# Mutating a minibinder against Akkermansia RlpA

The target is the probable endolytic peptidoglycan transglycosylase RlpA from Akkermansia.

Target sequence: MLNVKSVKWFLPVLLLFLMPGCSTTEKCAQKTEPSVQEAEAHVKNAPYRVRGKRYTPMSVADALQYHETGYASWYGGKARRLKTSSGEYINPQRSMTAAHKTLPMPCKVKVTCLETGKSTVVRINNRGPFHSNRLIDLTTAAASRIGLHRRGVSRVRLEVISVGDGPHEVSAR

Starting binder: MSELEKFLKKSKGLSKEDFKKEFIDYFGIGPASESDPETVELIDILFEYNKTKNGKFSKEDLEKAKELRKDSLGIILNSFLD

Predicted complex (target, then binder):
């Protein structure tokens, strides 16, 4: 039994599957994976304000279904150690990370540049961009990996791969 | 020393135009982001900070800096303001 509570953002997994297979009953062993509820306790998705505007990050359940197309830009340059809003240190020339307004942190997102068709995976560990209609700001390393425009914004597709970190990570799919 | 402290030390005495150019290069700001009001404001308050011998924000600029650090680029302020 993976979940004894009925919660709207958590869909119970009722499949029980027993490994290794043989017992006198043909029951399937149930694999136990980190629950959406457990991941929820370990991500940063509390509401916050910037310049008077309130932002409400997604629940883990909503994030696991998230996909969106929009504009991306980048940041990073020669600075080698910056502290993100989630408290992590990054080197923008090496770190494959990004800023997003409303995804829970941390999560992993597949980013596909629509102009090049190239994809990479980034960790969301920062907030923003708040001004303009940009969807995501990538580190220079991530932007270079997918061939983003140096002169401006590019269109990208975002697809969440997983939410949470380490033993509390929950995969989409 | 924070990355911003390193930059501010290296950029003492620059004109505003050269300070902006060096800031954009050092922190890697894409062309679309250069004109963002937040980016312009950040550069302006840091330039004013760096003009003084003692490196001090006005009360108004300090409050601007506290809001700016919440943005993706503004994280450069995190270790500097703390």
């Amino acid at each position: 039994m993976l979940n004894v509570k009925s919660v709207k953002w958590f869909l119970p997994v009722l499949l029980l599957f027993l490994m290794p297979g043989c017992s006198t009953t043909e029951k399937c062993a149930q694999k136990t994976e980190p629950s959406v509820q457990e991941a929820e306790a370990h991500v940063k998705n509390a509401p916050y304000r910037v310049r008077g505007k309130r932002y409400t990050p997604m629940s883990v359940a909503d994030a696991l279904q998230y996909h969106e197309t929009g504009y991306a830009s980048w940041y990073g340059g020669k600075a080698r150690r910056l502290k993100t809003s989630s408290g992590e240190y990054i080197n923008p020339q090496r770190s494959m990370t990004a800023a997003h307004k409303t995804l829970p942190m941390p999560c992993k997102v597949k980013v596909t540049c629509l102009e090049t068709g190239k994809s990479t995976v980034v960790r969301i560990n920062n907030r923003g961009p708040f001004h303009s209609n940009r969807l995501i700001d990538l580190t220079t390393a991530a932007a270079s990996r997918i061939g983003l425009h140096r002169r401006g914004v590019s269109r990208v597709r975002l697809e969440v791969i997983s939410v949470g970190d380490g033993p509390h990570e929950v995969s989409a799919r | 020393m924070s990355e911003l402290e390193k930059f501010l030390k290296k950029s003492k005495g620059l004109s505003k135009e050269d300070f902006k150019k060096e800031f954009i290069d050092y922190f890697g700001i894409g062309p679309a982001s250069e004109s963002d009001p937040e980016t312009v404001e950040l550069i302006d308050i840091l330039f004013e900070y760096n003009k003084t011998k003692n490196g001090k924000f006005s009360k108004e600029d300090l409050e601007k800096a506290k809001e700016l650090r919440k943005d993706s680029l503004g994280i450069i302020l995190n270790s500097f303001l703390d």

Every structure and outcome here is a computational prediction, not a laboratory measurement.

## E3L, P31T and S72T

This mutant is disfavored by the calculation. In the parent, Glu3 hydrogen-bonds to the backbone of target Arg80 and Arg81, Pro31 rests on target Trp74, and Ser72 hydrogen-bonds to target Asp137. Leucine cannot make glutamate's side-chain bonds, but the mutant cannot be placed reliably, so the cause is uncertain.

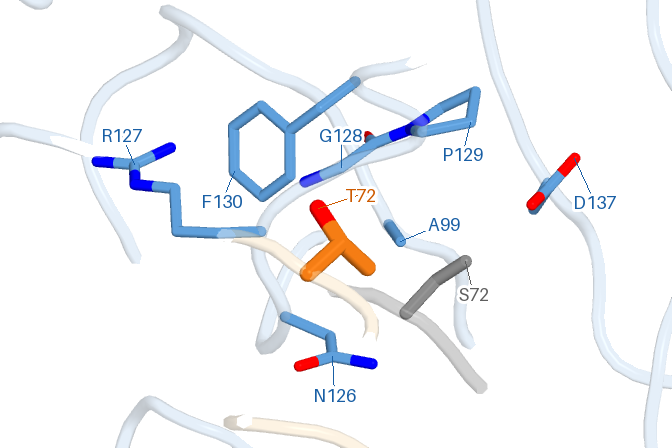
S72T, overlaid on the parent's pose near target Asn126, Arg127 and Asp137, with the old side chain gray, the new one orange and target residues blue. The close-ups each come from a single predicted structure, whose polar contacts are dashed; only those that persist from model to model count as bonds in the text.

## E3R, D71E and I75S

Predicted binding is reduced. The binder's Ile75 lies against target Leu82, Lys83 and Thr84, a patch serine may be too small to cover. Arg3 also puts positive charge where the target already has arginines, while Glu71 lengthens an acid that met target Phe130. No dependable pose emerges to test these ideas.

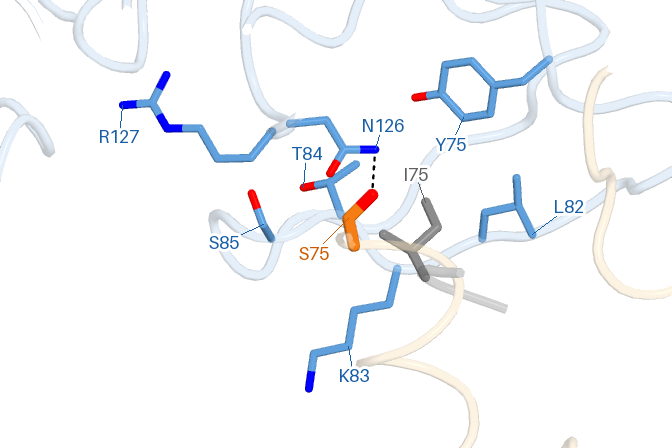
I75S beside target Leu82, Lys83 and Thr84.

## E3S, K70Y and I75T

The calculation disfavors this combination. Binder Ser3 keeps only a hydrogen bond to target Arg81, Tyr70 loses lysine's contacts with target Arg49 and Val50, and Thr75 packs against target Lys83 alone. All three cover less of the target, which probably explains the decline.

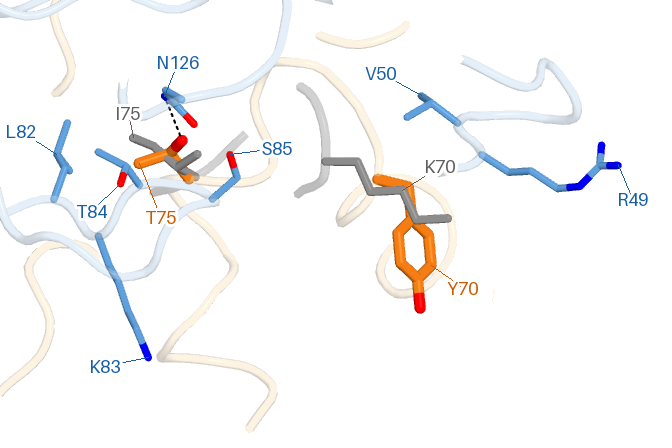
I75T and K70Y with target Arg49, Val50, Leu82 and Lys83.

## P31I and D71G

Predicted binding is essentially unchanged, and the parent is kept. Binder Ile31 retains only target Arg151 among proline's partners, and Gly71 gives up the hydrogen bond to target Phe130. New contacts elsewhere, including a salt bridge from binder Asp82 to target Lys83, may compensate.

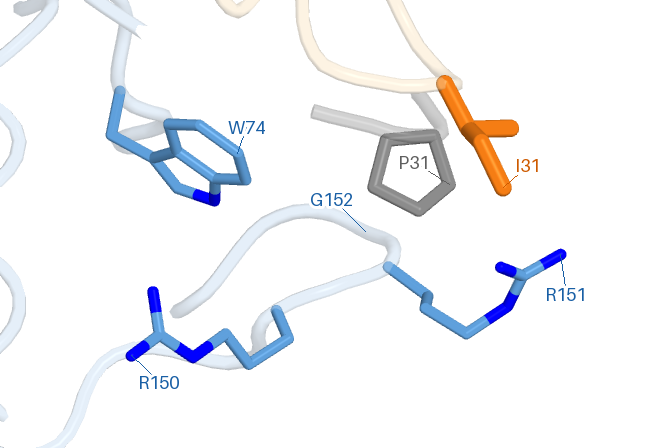
P31I near target Trp74, Arg150 and Arg151.

## F27K and I75W

These mutations are predicted to weaken binding greatly. Binder Phe27, in the second helix, packs against target Ala79, a nonpolar contact that lysine may suit poorly. Tryptophan may be too bulky for binder position 75. The mutant's placement is too uncertain to confirm either reason.

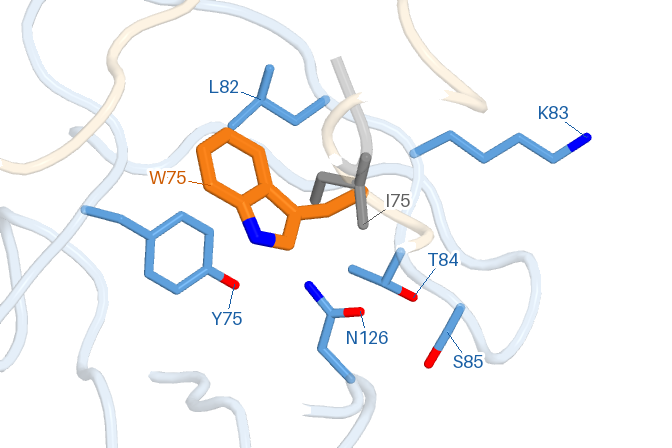
I75W among target Tyr75, Leu82 and Thr84.

## D25L, Y26S and I75K

This mutant is strongly disfavored and has no trustworthy pose. It removes the acid that pairs binder Asp25 with target Lys78, and the Tyr26 ring that covers target Lys78 and Ala79. It also puts a charge at binder position 75, whose parent contacts include the nonpolar target Leu82.

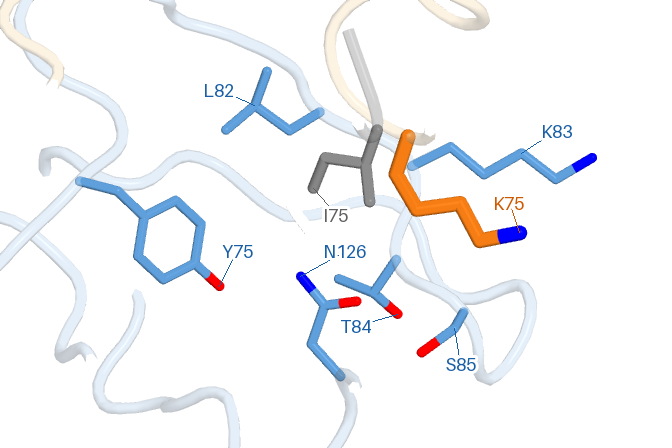
I75K near target Leu82 and Lys83.

## D25T and Y26W

The calculation is roughly indifferent, so the parent stays. Binder Thr25 trades the salt bridge to target Lys78 for simple packing, while Trp26 reproduces tyrosine's packing and backbone hydrogen bonds with target Lys78 and Ala79. The salt bridge therefore looks dispensable, at least with a large ring next door.

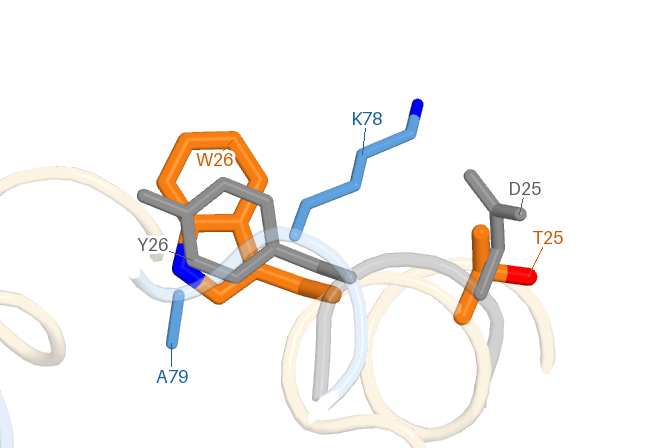
Y26W and D25T against target Lys78 and Ala79.

## G28Q and D36V

Together these are predicted to weaken binding. Binder Gly28 makes a backbone hydrogen bond with target Gly76, a close approach that a side chain could disturb. Valine cannot replace the salt bridge from binder Asp36 to target Arg134. Without a reliable pose, both explanations remain tentative.

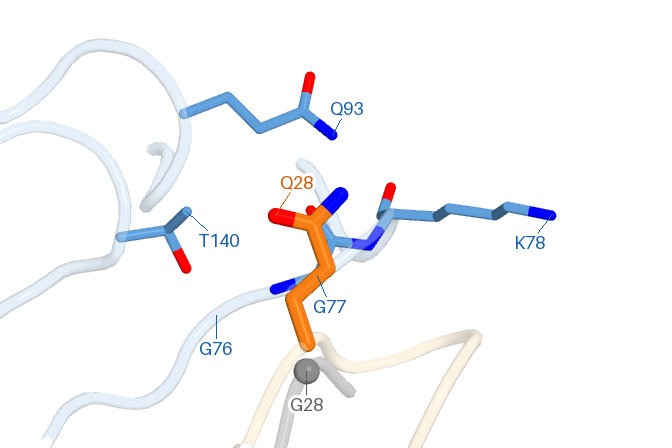
G28Q, overlaid on the parent's pose near target Gly76, Gly77 and Lys78.

## G28H and S33Q

Predicted binding is sharply reduced, and the model cannot settle on a placement. Binder Ser33 only grazes target Ser73 and Arg134 in the parent. Gly28 again gains a side chain, which suggests that its small size or backbone freedom matters, although Gln33 could also be responsible.

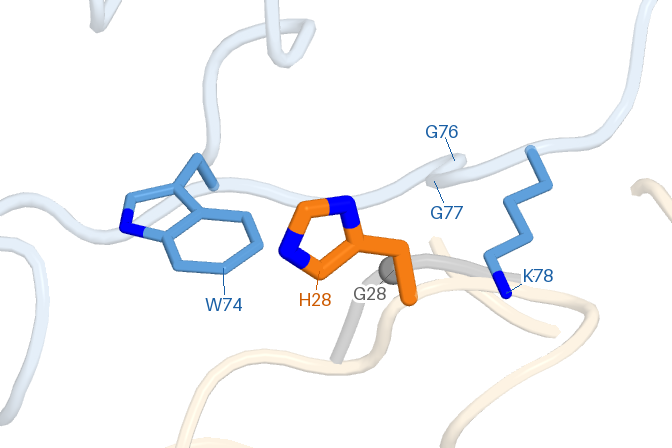
G28H near target Trp74, Gly76 and Gly77.

## G30S and K70V

This mutant is favored by the calculation and becomes the parent. Binder Ser30 packs against target Trp74, which glycine scarcely reached. Val70, in the fourth helix, loses the hydrogen bond to target Arg49 but keeps the contact with target Val50. Closer packing is a plausible source of the gain, though neither mutation is tested alone.

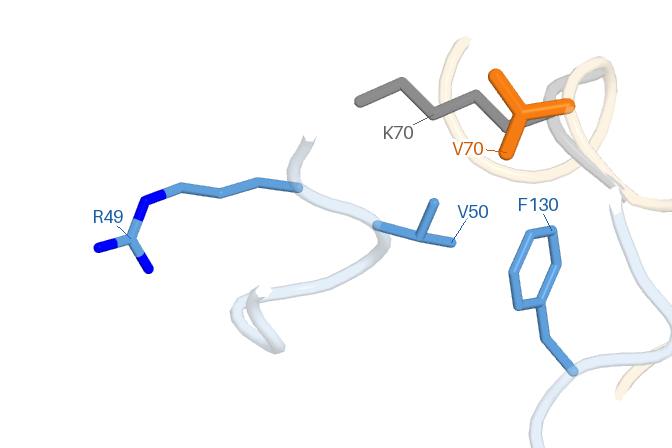
K70V beside target Arg49, Val50 and Phe130.

## L73Y and I75M

These mutations are predicted to strengthen binding, and both carry forward. Where leucine only brushed target Tyr75, binder Tyr73 packs against it and hydrogen-bonds to the backbone of target Trp74. Binder Met75 keeps target Tyr75, Leu82 and Thr84 as partners and reaches Ile90 and Asn126. Its flexible, nonpolar chain may follow this surface better than branched isoleucine.

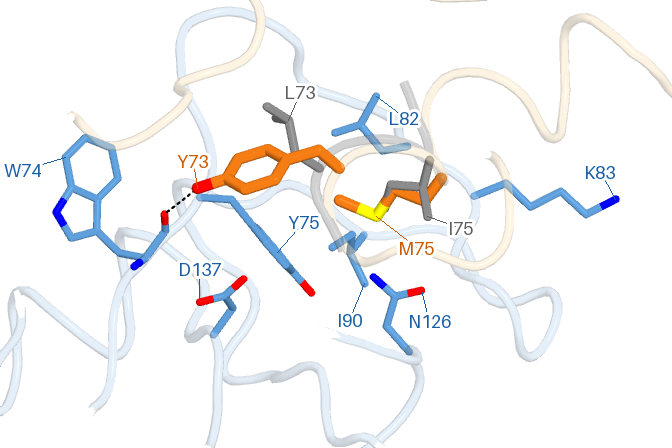
I75M and L73Y with target Trp74, Tyr75, Leu82 and Ile90.

## D36E, E38Q and V70K

Predicted binding is improved, making this mutant the parent. Binder Glu36 preserves the salt bridge to target Arg134, and Gln38 still rests on target His131. The restored Lys70 gives up valine's packing around target Val50 and Phe130, so the mutated residues' contacts do not explain the gain. A possible source is neighboring binder Asp71, which now touches target Val50, forms a salt bridge with Arg51 and hydrogen-bonds to His131.

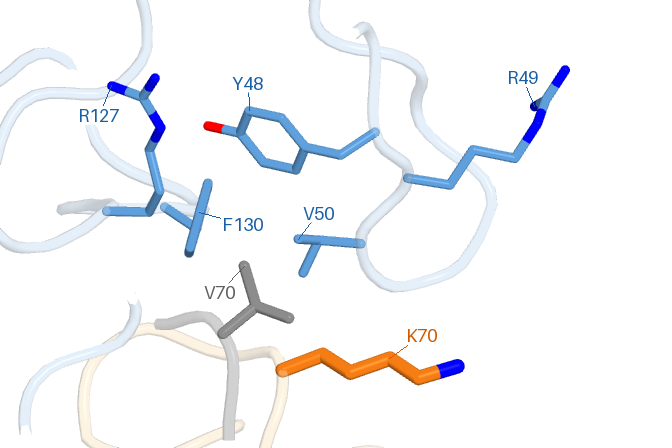
V70K near target Tyr48, Val50, Arg127 and Phe130.

## K70F and D71L

The calculation disfavors this pair. Binder Phe70 adds packing against target Val50 and Phe130, but Leu71 loses aspartate's bonds to target Arg51 and His131. The added nonpolar contact apparently does not repay the lost polar ones.

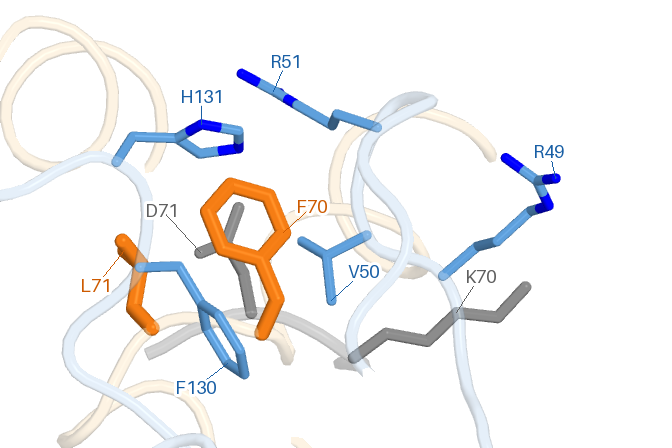
K70F and D71L with target Val50, Arg51, Phe130 and His131.

## S30L and M75A

A large reduction in binding is predicted. Binder Leu30 still meets target Trp74 but cannot make the hydrogen bond that Ser30 forms with target Ser73 in this parent. Ala75 hardly reaches the patch around target Leu82 that methionine covers. Binder Gly28 also loses its backbone bond, so several losses probably add up.

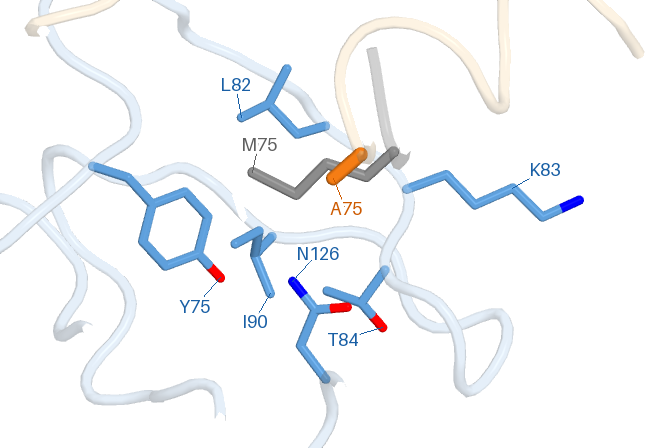
M75A facing target Tyr75, Leu82, Lys83 and Thr84.

## D71S and Y73H

This mutant is predicted to weaken binding. Binder His73 packs against target Tyr75, whereas Tyr73 has no persistent contact in this parent. Ser71 touches target Phe130 but loses the bonds to target Arg51 and His131. Aspartate seems to matter once it holds these partners, even though glycine was tolerated alongside P31I in the starting design.

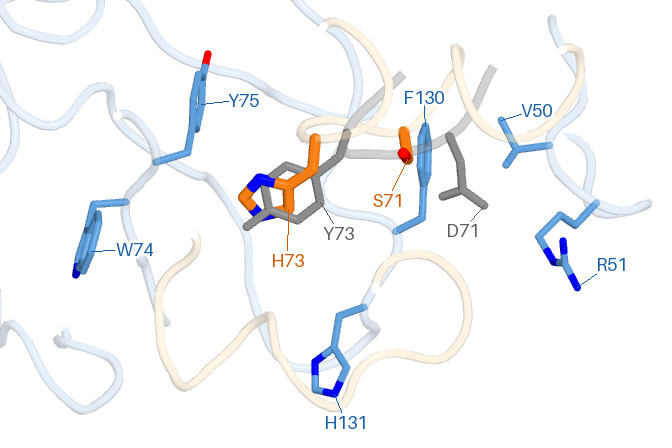
D71S and Y73H with target Arg51, Tyr75, Phe130 and His131.

## Y26Q and G28F

The calculation strongly disfavors this mutant. Binder Gln26 keeps a backbone bond to target Lys78 but loses the ring's packing and the bond to target Ala79. Phe28 packs against target Trp74 and Gly77 while losing the backbone bond to Gly76. The new packing seems a poor substitute for close backbone pairing.

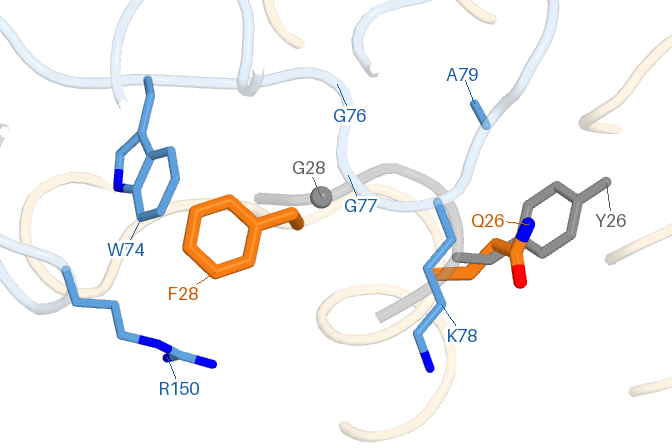
G28F and Y26Q with target Trp74, Gly76, Lys78 and Ala79.

## The final design

The best design is the D36E, E38Q and V70K mutant, which differs from the start by G30S, D36E, E38Q, L73Y and I75M. Its predicted binding is much improved over the start, and its interface is modelled with confidence.

Final binder: MSELEKFLKKSKGLSKEDFKKEFIDYFGISPASESEPQTVELIDILFEYNKTKNGKFSKEDLEKAKELRKDSYGMILNSFLD

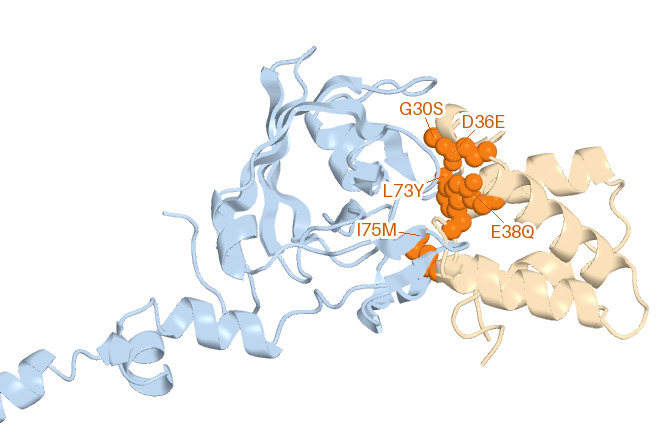
The final complex, with the target pale blue, the binder pale orange and side chains that differ from the start as orange spheres.

## What the predictions favor against RlpA

Because mutations always came in groups, these preferences are inferences.

Along target Gly76 to Ala79, the predictions favor backbone pairing with binder positions 26 to 28, with aromatic side chains at 26 and 27 and glycine at 28. Nearby, binder Ser30 suits target Ser73 and Trp74, being small and able to hydrogen-bond.

The patch formed by target Tyr75, Leu82, Lys83 and Thr84 favors a medium-sized nonpolar residue at binder position 75. Methionine appears in the best design, while every mutant with a small, charged or bulky aromatic residue there is disfavored.

Acids suit the target's arginines: binder Glu3 meets the backbone of Arg80 and Arg81, Glu36 pairs with Arg134, and Glu41 and Asp71 pair with Arg51. Binder positions 25 and 31 look more tolerant, and position 70 accepts lysine or valine, although both mutants with a ring there are disfavored.

The predictions argue against adding a side chain at binder position 28, removing the ring at 26, shrinking 75, or trading established polar bonds for extra nonpolar contact.